# Nanobody substitutions against a VAC14-like protein

The target is Protein VAC14-like protein from Mesangiospermae, possibly a single domain of it.

Target sequence: MADAFTALPAAVLRNLADKLYEKRKNAALEVEGIVKQLTVAGDHDKISAVIKLLVHDFTYSSQANHRKGGLIGLAAATVGLSSEASQHLEVCI

Starting nanobody, numbered sequentially along the chain: QVQLVESGGGVVQPGRSLRLSCAASGSILRPLTMGWYRQAPGKQRELVASISADGLYTNYADSVKGRFTISRDNSKNTMYLQMNSLKPEDTAVYYCYAYIFIELDDGDTDVDQYWGQGTQVTVSS

Modelled complex:
Amino acid sequence: MADAFTALPAAVLRNLADKLYEKRKNAALEVEGIVKQLTVAGDHDKISAVIKLLVHDFTYSSQANHRKGGLIGLAAATVGLSSEASQHLEVCI
Amino acid sequence: QVQLVESGGGVVQPGRSLRLSCAASGSILRPLTMGWYRQAPGKQRELVASISADGLYTNYADSVKGRFTISRDNSKNTMYLQMNSLKPEDTAVYYCYAYIFIELDDGDTDVDQYWGQGTQVTVSS
């Protein structure tokens, strides 16, 4: 089974593509927490799979809300990777 | 509702080629990552190849690199696996899988994992 989709709950994936910014933002915060957990666990394969999913299934989507979700999700994943609670990185394109 | 339907399996001699297809059908849907797993009798299911929604990121098992090529046609919601230089160890049931966004009647979307029923590939002299 592909691990990327087992690392992110279906509800998180759904909300990352939501038309409402607040749902996309809350889903991105969940992505940050999940990536932090994976970083602590040293599960680099799942982290890589999560990043590739956010890039290729969301950010490069033909659907605008999917692209927006991908970008905020990637920014959140970057924060999760750093393991620094005070560090925030927002990606605006 | 949403179905993944494989086709293209069969019995071929070593060194020959087959092309598998997997078509997603159903409601208004947007497939994300799609891929192929295979399972030989008495063995664990293994990933063969996967392809991202945009078609730009592919992944292959080491055992099939250089011989198999995954592709997709998003206008038809169909993915393909071109299997060249087939070997007896490629004999298995091949299953397609996909994560798919579907649009619900109330305008919301949902996402779930879907599997096909499998298509048999037999490589034998």

Every statement about binding rests on a computed assessment of a predicted structure, and nothing here is measured.

## CDR2

The first mutant is D54Y, in the binder's CDR2. The starting design serves as the reference, and since it cannot be placed reliably on the target, D54 has no assignable contacts. Versus the reference, D54Y is predicted to bind worse. Its placement is also uncertain, so contacts cannot explain the cost of trading a carboxylate for an aromatic ring. D54 stays.

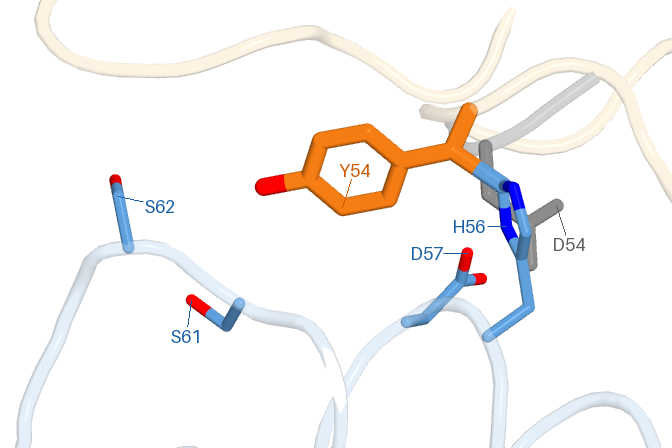
D54Y with the old binder laid onto the new pose, showing the old side chain in gray, the new one in orange and target H56, D57, S61 and S62 in blue. In every panel, a dashed line is a polar contact in that particular model; some don't hold up in repeat predictions, and the text doesn't count them.

A53G removes the methyl group of the neighboring alanine, whose contacts are likewise undefined. In the presence of A53G, predicted binding is greatly enhanced, and this mutant becomes the reference. The binder now adopts a well-defined pose in which the G53 backbone hydrogen-bonds to target D57. Glycine may let the loop approach more closely or take a shape that alanine disfavors.

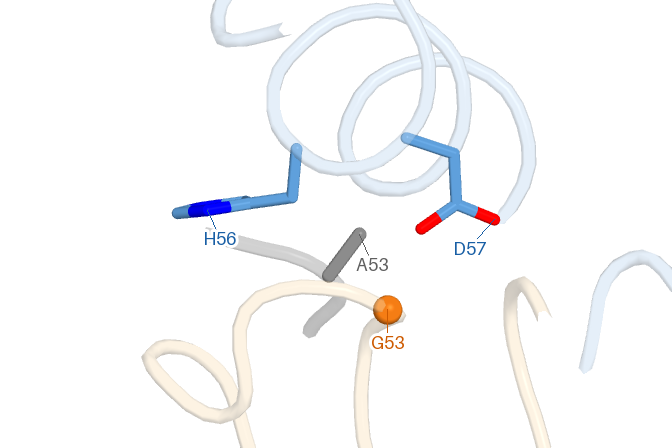
A53G beside target H56 and D57.

## CDR3 and the target's N-terminal region

V111I adds one carbon to a CDR3 valine that rests against target L13 and R14. Carrying V111I, the binder is expected to bind far worse than the reference. It no longer docks convincingly, which suggests that the space against this helix fits valine too closely to take a larger branched side chain. V111 stays.

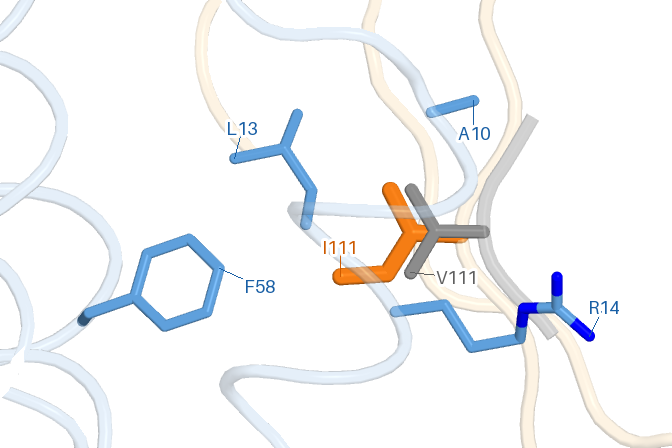
V111I with target A10, L13, R14 and F58.

Q113Y replaces a CDR3 glutamine that hydrogen-bonds to the backbone of target F5 and lies against F5 and A10. Compared with the reference, Q113Y is predicted to bind much worse and is dropped. No dependable pose remains. A rigid ring probably cannot reach the target backbone as the slender, flexible amide side chain does.

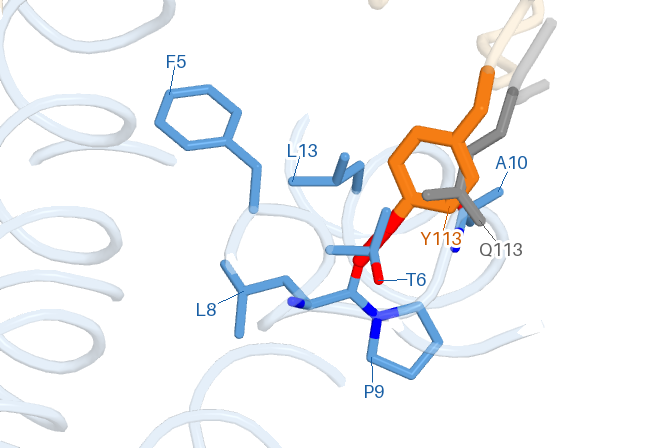
Q113Y with target F5, T6, L8, P9, A10 and L13.

## CDR1 and the surface around target D57

L32G removes a CDR1 leucine side chain that sits against target D57. With L32G present, modelled binding is greatly enhanced, making A53G+L32G the reference. G32 only grazes D57, and the contacts of CDR3 shift. Binder D108 now meets target K19 and hydrogen-bonds to its backbone, although it also nears the like-charged target D18. Binder Y99 and F101 lose their packing on target A10 and A17, respectively. Removing a hydrophobic group from beside a carboxylate may let the whole binder settle differently.

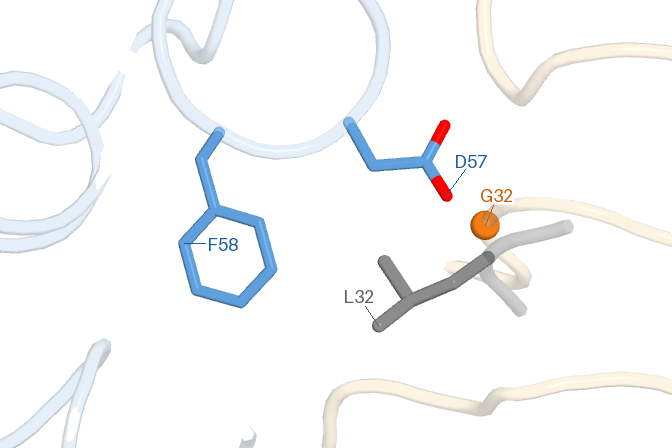
L32G beside target D57 and F58.

T33D changes a CDR1 threonine that hydrogen-bonds to target D57 through both backbone and side chain. Carrying T33D, the binder is predicted to bind far worse than the reference, so T33 stays. The pose becomes uncertain, plausibly because a hydroxyl donor gives way to a negative charge facing another aspartate.

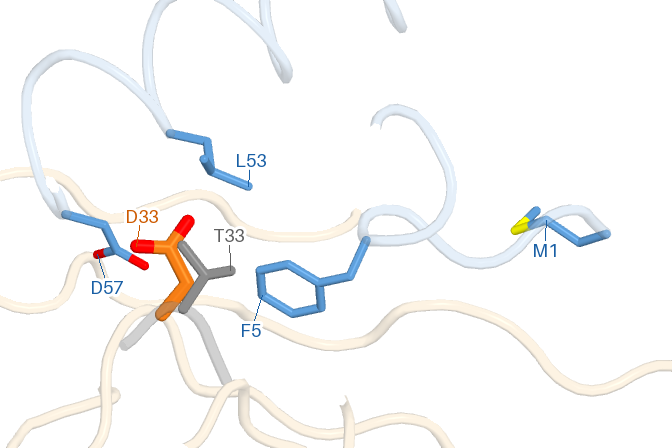
T33D with target M1, F5, L53 and D57.

R30H replaces a CDR1 arginine that hydrogen-bonds to target H66 and to the backbone of target D57. Versus the reference, R30H is computed to bind worse and is not kept. H30 makes neither bond and merely brushes target S61. Histidine can form hydrogen bonds, but it probably lacks the reach needed here.

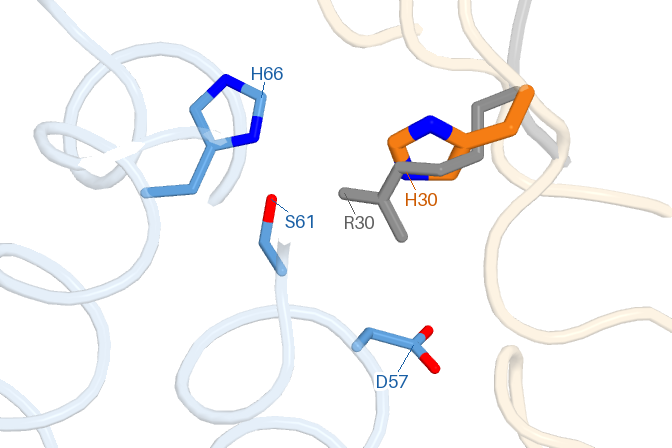
R30H with target D57, S61 and H66.

G32R puts a long, positive side chain where the binder's glycine lightly touches target D57. In its presence, predicted binding is sharply diminished, and G32 stays. The mutant has no reliable pose. Although arginine could in principle pair with D57, lack of room or loss of glycine's flexibility seems to outweigh any attraction.

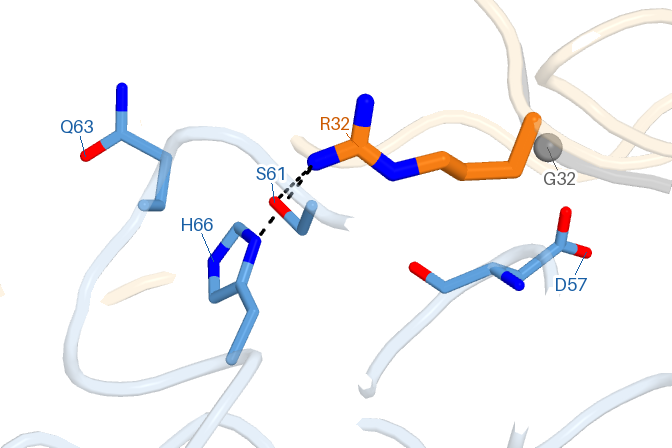
G32R with target D57, S61, Q63 and H66.

R30G removes the binder side chain that links target H66 and the D57 backbone. Carrying R30G, the binder is expected to bind much worse than the reference, which is retained. G30 makes no lasting contact, while binder T33 gains packing against target F5. That gain apparently cannot replace the arginine's hydrogen bonds.

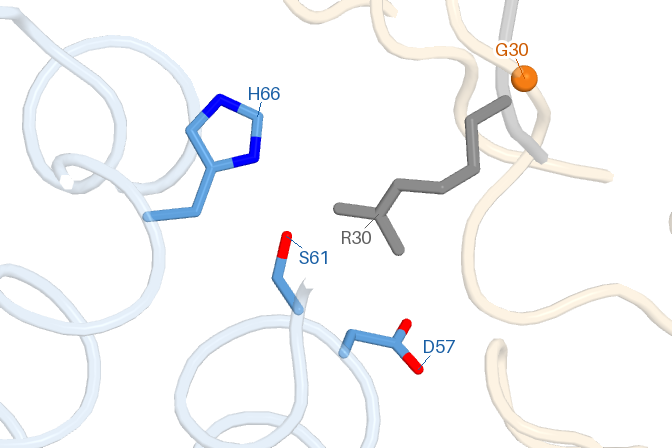
R30G with target D57, S61 and H66.

P31V replaces a CDR1 proline that has no persistent contact with the target. The mutant and the reference are predicted to bind about equally well, and P31 is kept. Valine also stays clear of the target, suggesting that neither this side chain nor proline's backbone constraint matters much to the interface.

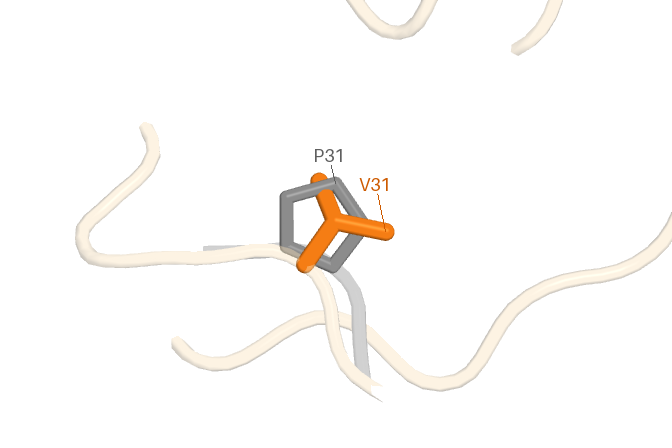
P31V, with no target residue close enough to be drawn.

G32Y introduces an aromatic ring at the binder glycine that skims target D57. With G32Y present, computed binding falls steeply, and the reference is unchanged. The binder cannot be placed with confidence. As with arginine, the likely difficulty is bulk at a point of close approach.

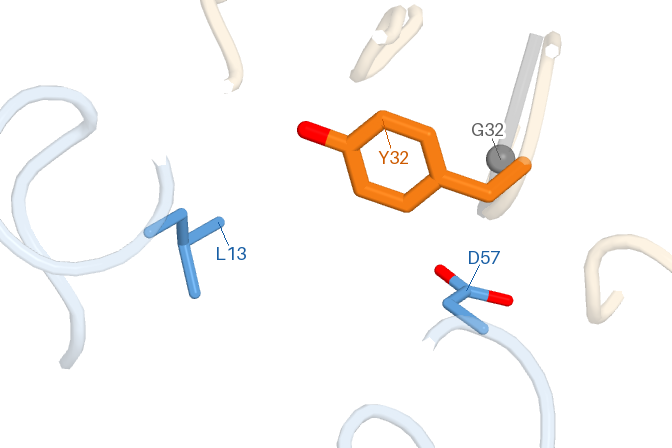
G32Y laid onto the earlier design's pose, with target L13 and D57.

G32H places a smaller, polar ring at the same glancing contact with target D57. Carrying G32H, the binder is predicted to bind far worse than the reference, and the substitution is dropped. Again no clear pose emerges. Leucine, arginine, tyrosine and histidine differ widely in chemistry yet all trail glycine, which points to size or backbone freedom as the deciding factor.

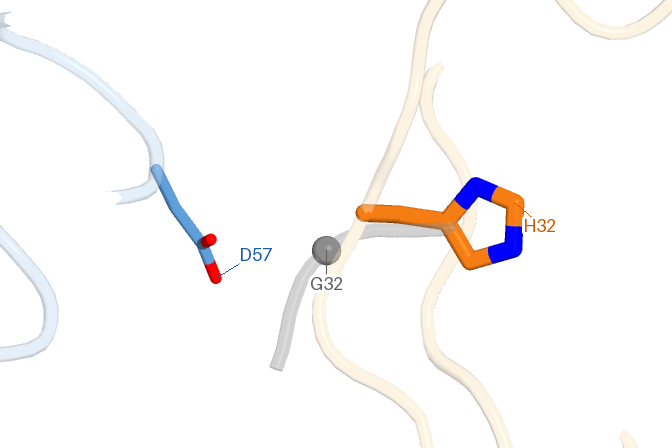
G32H beside target D57.

## CDR3 and the hydrophobic patch around target F5

Y99E replaces a CDR3 tyrosine that nestles against target F5, L13 and L53 and hydrogen-bonds to the target backbone at A4, F5 and L8. Versus the reference, Y99E is modelled to bind far worse, so Y99 stays. The defined pose is lost. Glutamate presumably gives up both the ring's packing and the hydroxyl's bonds while bringing a charge into a nonpolar patch.

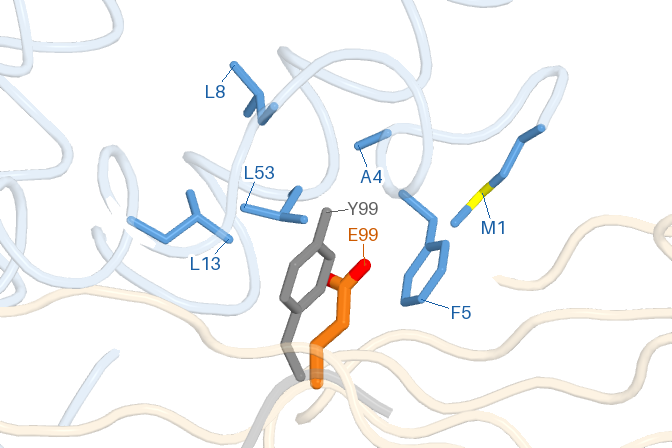
Y99E laid onto the earlier design's pose, with target M1, A4, F5, L8, L13 and L53.

## CDR1 and CDR2 at target D57

R30S puts a short hydroxyl side chain in place of the binder arginine that bonds to target H66 and the D57 backbone. In the presence of R30S, predicted binding is greatly diminished, and R30 stays. S30 holds no stable contact. Elsewhere, binder T33 and Y37 gain packing on target F5 as binder Q113 loses it, and binder E103 gains a hydrogen bond to target Q63. Together with histidine and glycine, serine suggests that this position depends on arginine's reach.

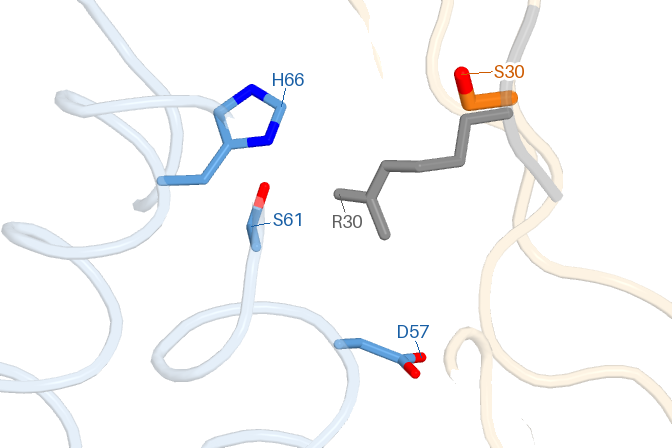
R30S with target D57, S61 and H66.

G53N adds an amide side chain to the CDR2 glycine whose backbone bonds to target D57. Carrying G53N, the binder is expected to bind far worse than the reference, so G53 stays. The backbone bond survives, but binder Q113 loses its packing on target F5. Binder Y99 and F101 regain the contacts with target A10 and A17 that disappeared with L32G. Since alanine also trails glycine, a side chain here may disturb how the binder seats, though the local contacts do not show how.

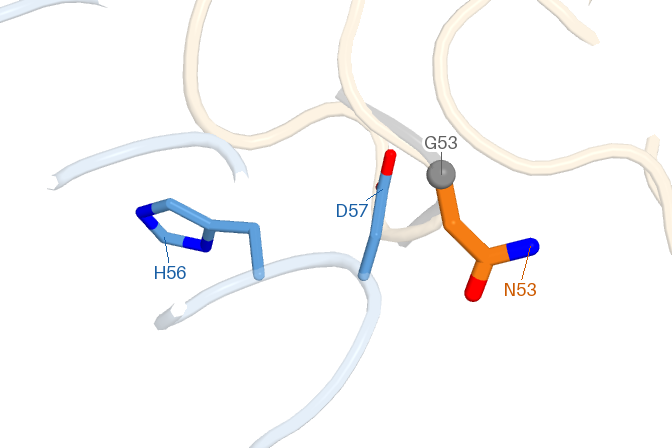
G53N beside target H56 and D57.

## CDR3 beside target A10

D112F exchanges a CDR3 aspartate that only brushes target A10 for a nonpolar ring. Versus the reference, D112F is predicted to bind better, and it is carried forward. F112 touches A10 just as lightly, but binder Q113 gains a hydrogen bond to the A10 backbone. The benefit may therefore be indirect, arising from a better-positioned neighbor or the removal of a negative charge.

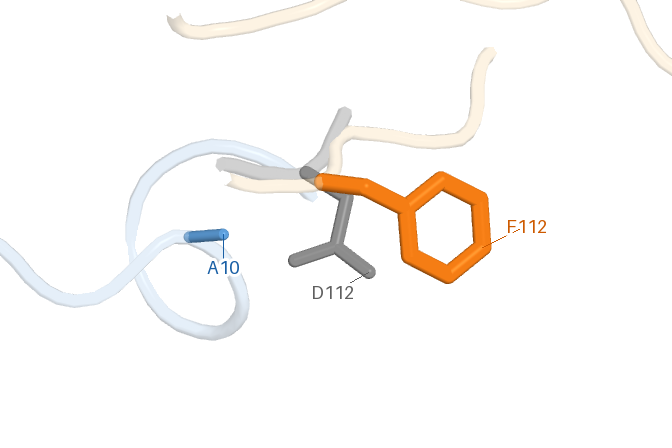
D112F beside target A10.

## The whole interface

The best design is L32G+A53G+D112F, which has a confidently modelled interface and is predicted to bind far better than the starting nanobody.

Final sequence: QVQLVESGGGVVQPGRSLRLSCAASGSILRPGTMGWYRQAPGKQRELVASISGDGLYTNYADSVKGRFTISRDNSKNTMYLQMNSLKPEDTAVYYCYAYIFIELDDGDTDVFQYWGQGTQVTVSS

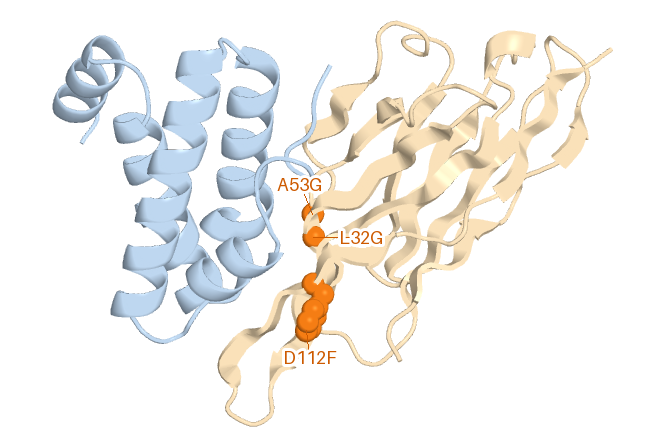
The final complex, with the target in pale blue, the binder in pale orange and the side chains that differ from the start as orange spheres.

Around target D57, the predictions favor a binder with hydrogen-bond donors and little bulk: a long arginine at 30 that also reaches target H66, a threonine hydroxyl at 33, and glycines at 32 and 53. Along the target's N-terminal region, they favor a tyrosine at 99 for packing and backbone bonds, a compact valine at 111 and a glutamine amide at 113. Phenylalanine is preferred to aspartate at 112, while position 31 accepts proline or valine.

Other modelled contacts are untested by substitution. Binder D106 and D108 form salt bridges with target K19 and R14, respectively. Binder Y37 and Y97 hydrogen-bond to target D3, and binder F101 lies against target F58 and H66.

The predictions argue against adding side chains at binder positions 32 and 53, shortening R30, placing acids at 33 or 99, and enlarging V111, Q113 or, with a smaller penalty, D54.